Scientist: The binder covers a mostly helical surface of bacterial ribosomal protein uL22, where nonpolar side chains mix with charged ones.

The target is: MQVRALARGVRMSPQKARLVVDAIRGRAAVEALAFLDTSPKAASEVVAKILRSALANAANNFSLNTDGMVVVTATADKGPTLPRRFRPRARGQAGVIEKKTTHITVVVSNDIEPTRRGYKRKPA

The starting nanobody, numbered sequentially along its chain, is: EVQLVESGGGLVQAGGSLRLSCAASGRTSGTLKMGWFRQAPGKERTFVARIFSGVDIAYYADSVKGRFTISRDNAKNTVYLQMNSLKPEDTAIYYCAAWVLTKTGGLEQYWGQGTQVTVSS

Predicted structure:
């Protein structure tokens, strides 16, 4: 049984989001959440919310046990570039600041074993 | 709802040890992490340790690293705090906490009643 959560148009660059989703793909969902809990990246907070939404959908809609779930899909795809909010704080200067967006997809499954385990730790 | 019941507190001399237990009951499905906080008289509650469900990943406050160990018995929905090399500054009410996944993907926090730990010189 696979359960998906999707966030479209997240205001962050695909490169920043991709670093985070690459770190969770193939891991036990709870292990991925523990990693994201300590990560200082803004993208980690967003990805954690999406992963929790997938787990909540699994638990509430399909009565699945979240402890046994694995992240089988985690992608960050380029979304549309948002129109520049008119800046400046100092009026009269036009600068194009592109606001990149990203579509983030997380899929969890209860019928597969993790393909990756443990996060690399800095040696003491 | 989730109910948390702490036990194992008491009076101990400096350098001694105690083991706290926290039994979770009720709707414990969806608990993502459990942990311990403590509150000394006249102070705010401060983080001590937490552990994630289903994995062997734990975090500690700097003041207790190397002295305290959090562990979990997943079958019993019980978390433990082994406190070694106790100091008078560890004197506090120790509270168990649990973070439970909500239907919308948020986290709801539950607290136990607390158990007193007193460390004498």
């Amino acid at each position: 049984m696979q359960v998906r959560a999707l966030a479209r148009g997240v205001r962050m660059s695909p490169q920043k989001a991709r670093l985070v989703v690459d770190a969770i793909r193939g891991r036990a969902a709870v292990e991925a959440l523990a990693f994201l809990d300590t990560s200082p990246k803004a993208a980690s907070e967003v990805v954690a919310k999406i992963l929790r939404s997938a787990l909540a959908n699994a638990a509430n809609n399909f009565s699945l046990n979240t402890d046994g779930m694995v992240v089988v899909t985690a992608t960050a795809d380029k979304g549309p570039t948002l129109p520049r909010r008119f800046r400046p704080r100092a009026r009269g200067q036009a600068g194009v600041i592109e606001k990149k967006t990203t579509h983030i997809t997380v899929v969890v499954s209860n019928d597969i074993e993790p393909t990756r385990r443990g996060y690399k730790r800095k040696p003491a | 709802e989730v109910q948390l019941v702490e036990s194992g507190g008491g009076l101990v001399q400096a350098g001694g040890s105690l083991r706290l237990s926290c039994a979770a009951s009720g709707r414990t499905s969806g608990t993502l992490k459990m942990g311990w906080f403590r509150q000394a008289p006249g102070k705010e509650r401060t983080f001590v340790a937490r552990i994630f469900s289903g994995v062997d990943i734990a975090y500690y406050a700097d003041s207790v690293k190397g002295r305290f160990t959090i562990s979990r018995d997943n079958a019993k929905n019980t978390v433990y705090l082994q406190m070694n090399s106790l100091k008078p500054e560890d004197t506090a009410i120790y509270y168990c906490a649990a973070w439970v996944l909500t239907k919308t993907g948020g986290l709801e926090q539950y607290w136990g009643q607390g158990t007193q730990v007193t460390v004498s010189s």

How do they meet?

Colleague: The binder's CDR2 lies across target V30, E31 and A34, while its K33 and R50 form salt bridges with target D37. CDR3 covers target R52 through N60. Structures and binding changes are all computed, not measured, and reflect how a prediction model rates each variant's interface.

Scientist: What does L101F do in CDR3?

Colleague: It brings a large predicted loss. Leucine nestles against target R52, L55 and A56, whereas phenylalanine yields no reliable complex. The rigid ring may not fit there.

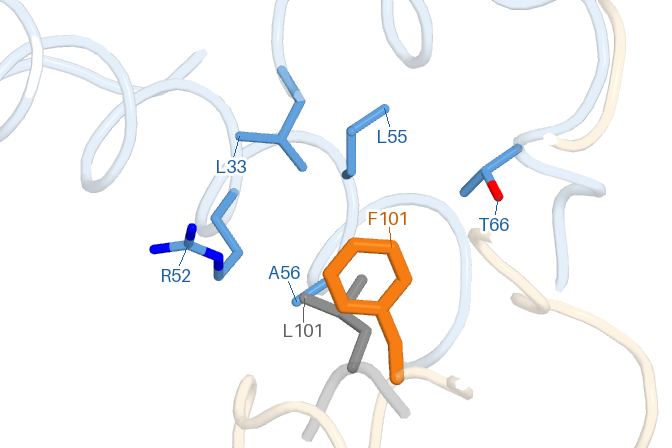
L101F beside target R52, L55 and A56, with the old side chain gray, the new one orange and target residues blue. Dashes in these pictures mark polar contacts in a single prediction; a bond that most other predictions lack is treated as absent in the text.

Scientist: And G105V, in the same loop?

Colleague: It ranks far lower. The glycine backbone hydrogen-bonds to target R52, but with valine the model cannot place the binder confidently. A branched side chain could crowd the helix or restrict the loop.

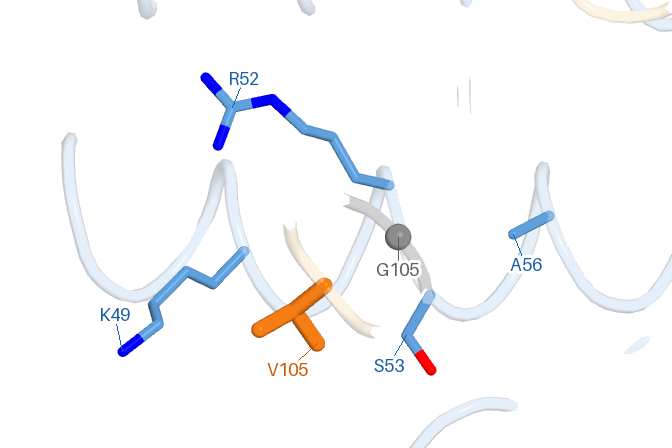
G105V with target K49, R52, S53 and A56.

Scientist: What about S29L with L32I, in CDR1?

Colleague: Predicted binding is stronger, making this the running best. L29 reaches target S63 and N65, where serine had no lasting contact. I32 keeps target L33 but lets go of R52, and binder Y59 loses its hydrogen bond to the target A34 backbone. Neither replacement can be credited alone.

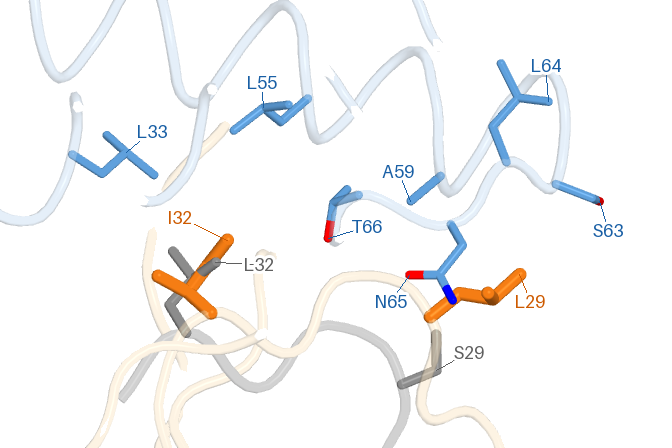
S29L and L32I near target L33, S63 and N65.

Scientist: How does V55W fare in CDR2?

Colleague: The calculation strongly disfavors it. Valine rests on target V30 and E31, and tryptophan leaves the binder's position uncertain, perhaps because it is too bulky.

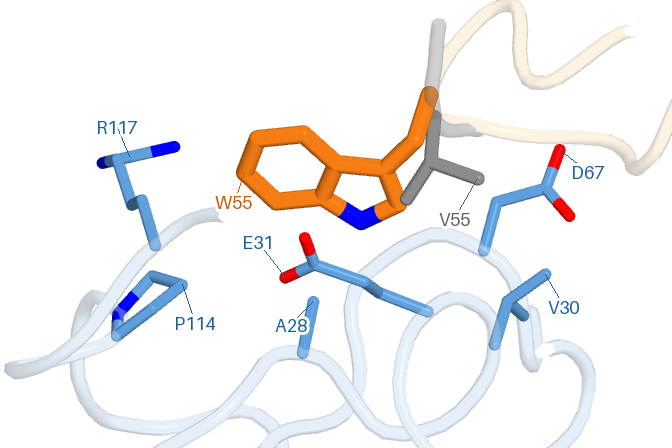
V55W near target A28, V30 and E31.

Scientist: Suppose CDR1 takes L29F and G30S.

Colleague: The pair ranks lower. Binder position 29 trades target S63 and N65 for A59 and a backbone hydrogen bond to T66. Position 30, which grazed target A59 and T66, now grazes only A59. Binder Y59 regains its hydrogen bond, so the contacts offer no clear explanation.

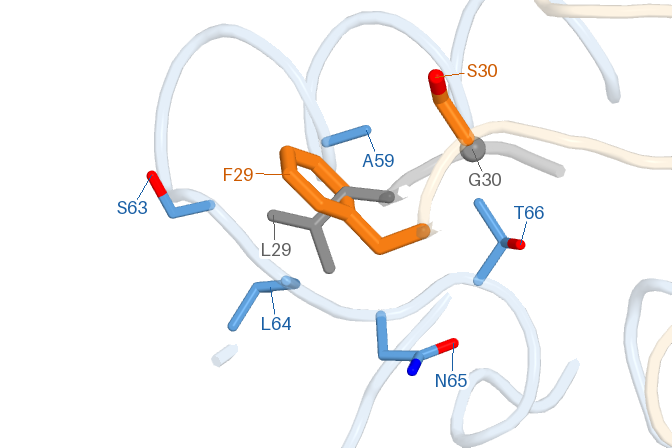
L29F and G30S with target A59, S63, N65 and T66.

Scientist: What happens with F52K in CDR2?

Colleague: It is predicted to destabilize the complex severely. The ring covered target V30 and A34, and lysine gives no dependable arrangement. Even with target D37 nearby, a flexible, charged chain seems a poor substitute on this nonpolar patch.

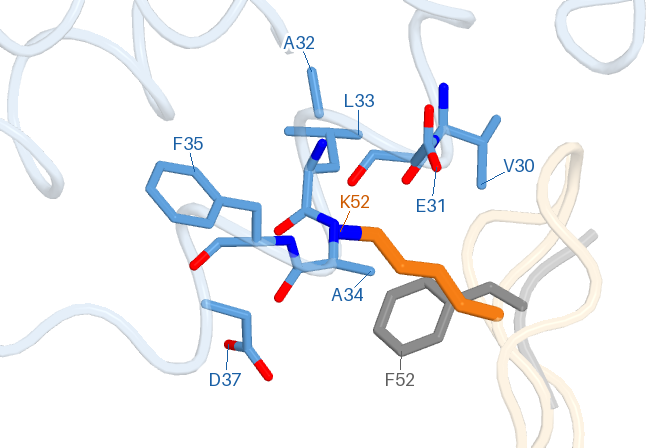
F52K laid onto the earlier design's pose, near target V30, A34 and D37.

Scientist: And T102M in CDR3?

Colleague: Predicted binding is weaker. Threonine brushes target A56 and N60, methionine only A56. Binder I57 picks up target Y119 and binder Y59 recovers its hydrogen bond, leaving the loss unexplained.

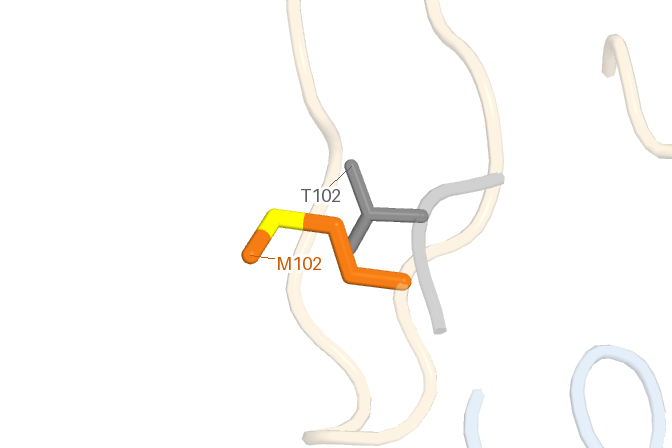
T102M, with no target residue close enough to be drawn.

Scientist: What does F52Y do?

Colleague: It gives a predicted gain and becomes the running best. The ring still covers target V30 and A34, and tyrosine adds a hydrogen bond to D37. Its hydroxyl suits a carboxylate at the edge of a nonpolar patch, which probably outweighs binder V55 slipping off target E31.

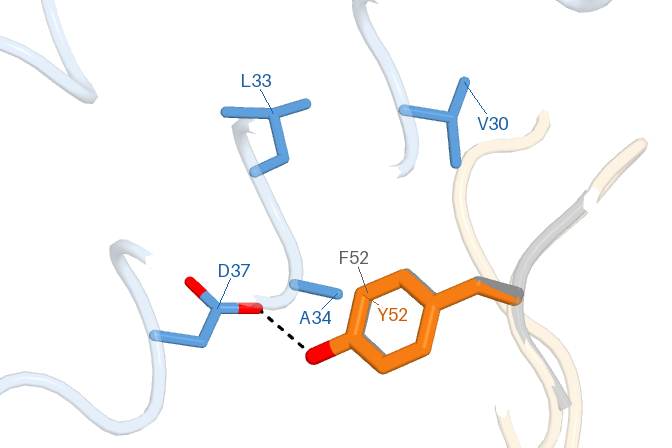
F52Y with target V30, L33, A34 and D37.

Scientist: What about K103A in CDR3?

Colleague: It ranks about level, so lysine stays. Both residues only skim target A56 and N60, suggesting that the long, charged side chain contributes little.

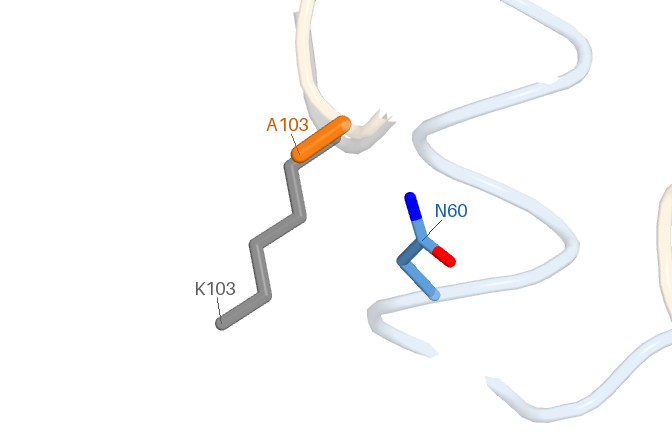
K103A beside target N60.

Scientist: How does V55T compare?

Colleague: It ranks much lower. Valine here only brushes target A28, V30 and E31, while threonine sits against V30 and E31. Binder T102 gains a backbone hydrogen bond to target N60, but binder Y52 loses target V30. Threonine matches valine in size, so its polarity or that shifted ring may be responsible.

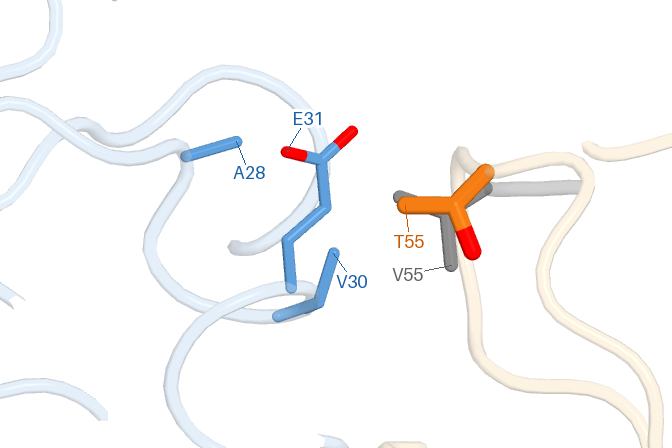
V55T with target A28, V30 and E31.

Scientist: And Y52F together with S53G?

Colleague: Predicted binding is much weaker. The ring keeps its packing but loses the hydrogen bond to target D37. Binder S53 hydrogen-bonded to target D67, whereas glycine merely grazes V30 and D67. Binder V55 regains target E31, but two missing hydroxyls plausibly matter more.

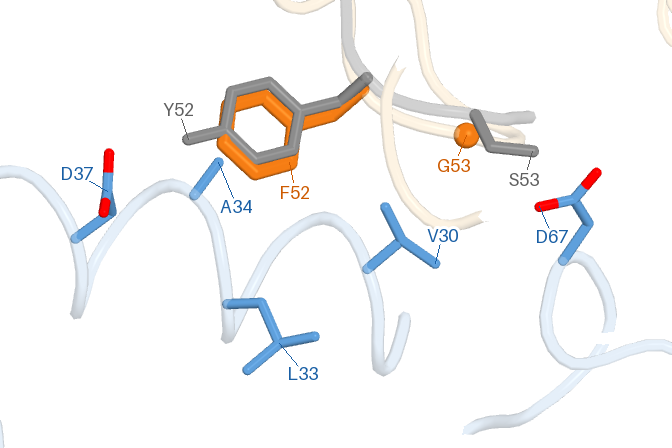
Y52F and S53G near target V30, A34, D37 and D67.

Scientist: What comes of L29S?

Colleague: The calculation favors it, so the running best now carries the original serine, along with I32 and Y52. Leucine touched target S63 and N65, with a backbone hydrogen bond to T66. Serine holds no persistent contact, but binder Y59 bonds to the target A34 backbone again. Leucine may have suited that polar stretch poorly. This hints that L32I drove the earlier paired gain, though it is never tested alone.

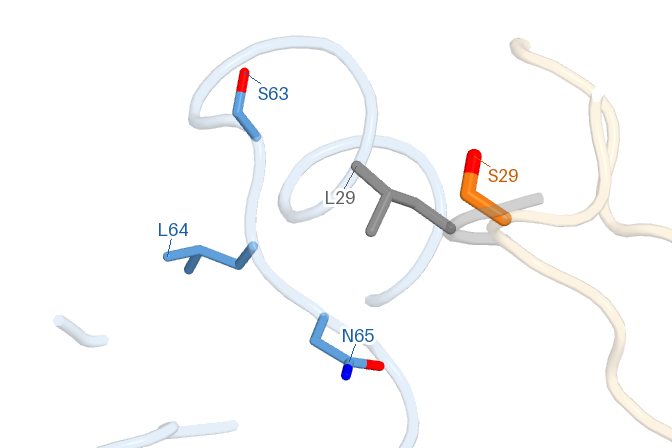
L29S near target S63, L64 and N65.

Scientist: What about Y52F with S53F?

Colleague: That is a large predicted loss. The hydrogen bonds to target D37 and D67 both disappear, and F53 hardly reaches target V30 and D67. Binder R50 gains a salt bridge to target D37 and binder V55 settles on target V30, apparently without compensating. The cost of replacing the serine alone remains unknown.

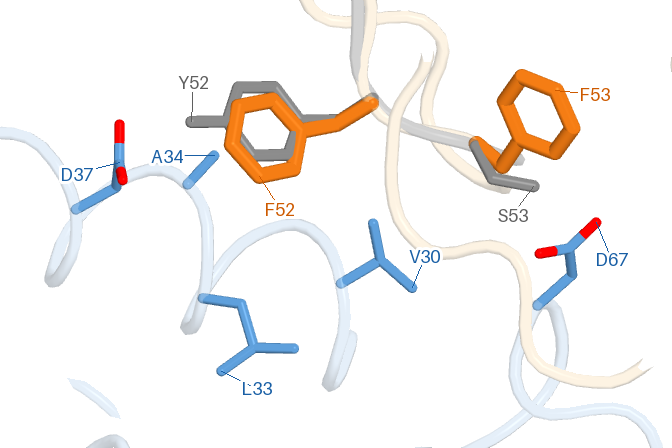
Y52F and S53F with target V30, A34, D37 and D67.

Scientist: And I32L with G105P?

Colleague: Together they are strongly disfavored. L32 keeps target L33 and adds V30, which binder V55 also contacts. P105 loses glycine's backbone hydrogen bond to target R52. Proline has no amide hydrogen and stiffens a loop, making it a plausible cause, but the two effects are not separated.

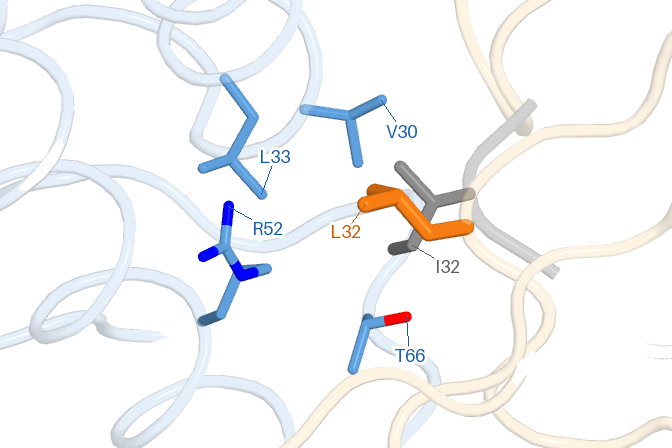
I32L near target V30, L33, R52 and T66.

Scientist: How does L101G fare?

Colleague: It is predicted to destabilize the complex. Leucine's packing against target R52, L55 and A56 shrinks to a light touch on A56. Binder K103 gains hydrogen bonds to target S53 and N61, while binder Y59 loses its own. Since phenylalanine also ranks lower, this site seems to want a medium-sized aliphatic side chain.

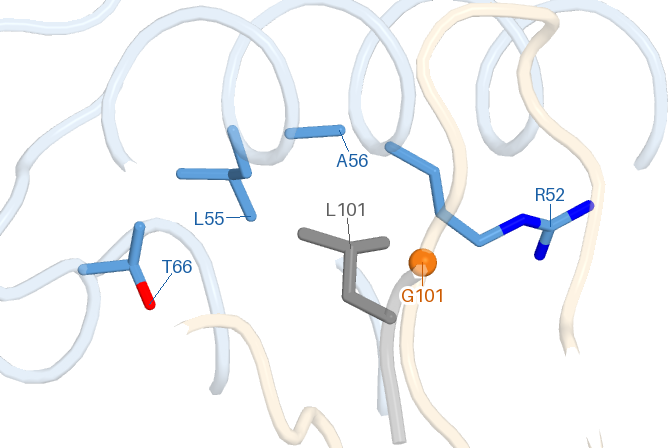
L101G with target R52, L55 and A56.

Scientist: What does G105N do?

Colleague: Predicted binding weakens. Asparagine preserves the backbone hydrogen bond to target R52 and adds contacts with K49 and S53, and binder V55 meets target V30. However, binder L101 loses target A56 and binder K103 loses target N60. Making room for a side chain may displace the rest of CDR3.

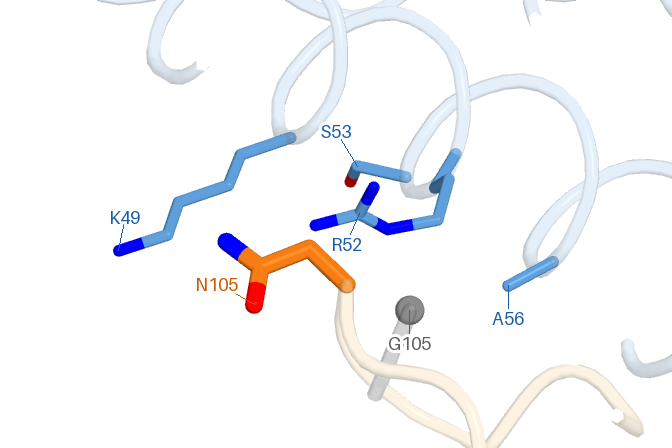
G105N beside target K49, R52, S53 and A56.

Scientist: And Y52D?

Colleague: It ranks far lower. Tyrosine lies on target V30, A34 and D37 and hydrogen-bonds to D37, while aspartate produces no trustworthy complex. It removes the ring and would probably put one negative charge near another.

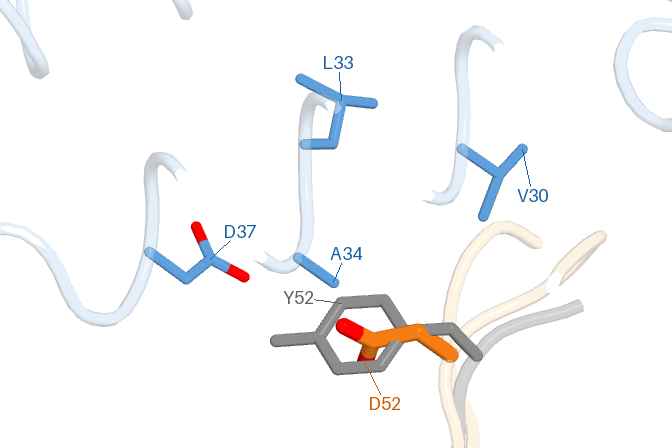
Y52D laid onto the earlier design's pose, near target V30, A34 and D37.

Scientist: What about Y59S in CDR2?

Colleague: It brings a predicted loss. Tyrosine leans on target T38 and hydrogen-bonds to the A34 backbone. Serine also has a hydroxyl but seems too short, making no stable contact. Binder Y52 also stops packing against target D37.

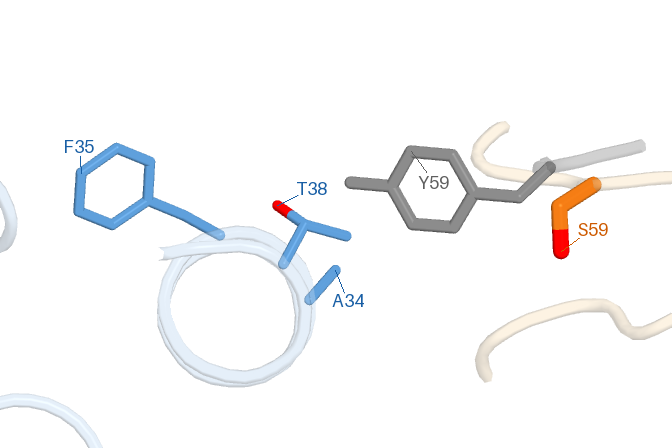
Y59S with target A34, F35 and T38.

Scientist: Which design is best overall?

Colleague: The one carrying L32I and F52Y, which ranks far above the start and has a confidently predicted interface.

Its sequence is: EVQLVESGGGLVQAGGSLRLSCAASGRTSGTIKMGWFRQAPGKERTFVARIYSGVDIAYYADSVKGRFTISRDNAKNTVYLQMNSLKPEDTAIYYCAAWVLTKTGGLEQYWGQGTQVTVSS

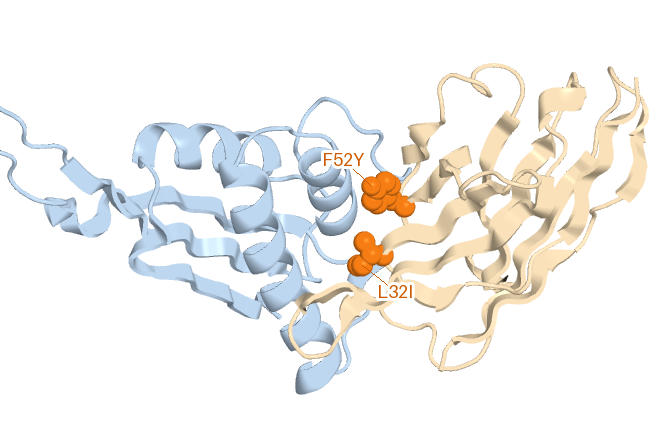
The final complex, target pale blue and binder pale orange, with side chains that differ from the start as orange spheres.

Scientist: So what does this target want from a binder?

Colleague: The predictions favor tyrosine at binder position 52, covering target V30 and A34 while hydrogen-bonding to D37, and Y59 reaching target A34 and T38. In CDR3 they favor leucine at 101, against target R52, L55 and A56, and glycine at 105, whose backbone bonds to R52. Position 55 does best with a small, nonpolar valine.

The best design also places I32 on target L33 and S53 within hydrogen-bonding reach of target D67, though both are only tested in pairs. Binder K33 pairs with target D37, I57 packs against target E31 and A34, and L107 against target R52, but none of these three is varied.

The calculation disfavors charge at binder position 52, large rings at 55 or 101, threonine at 55, methionine at 102, shortening 59 or 101, and the side chains tried at 105. Extra contacts are no guarantee of stronger predicted binding: position 29 does better as a serine that leaves the target alone.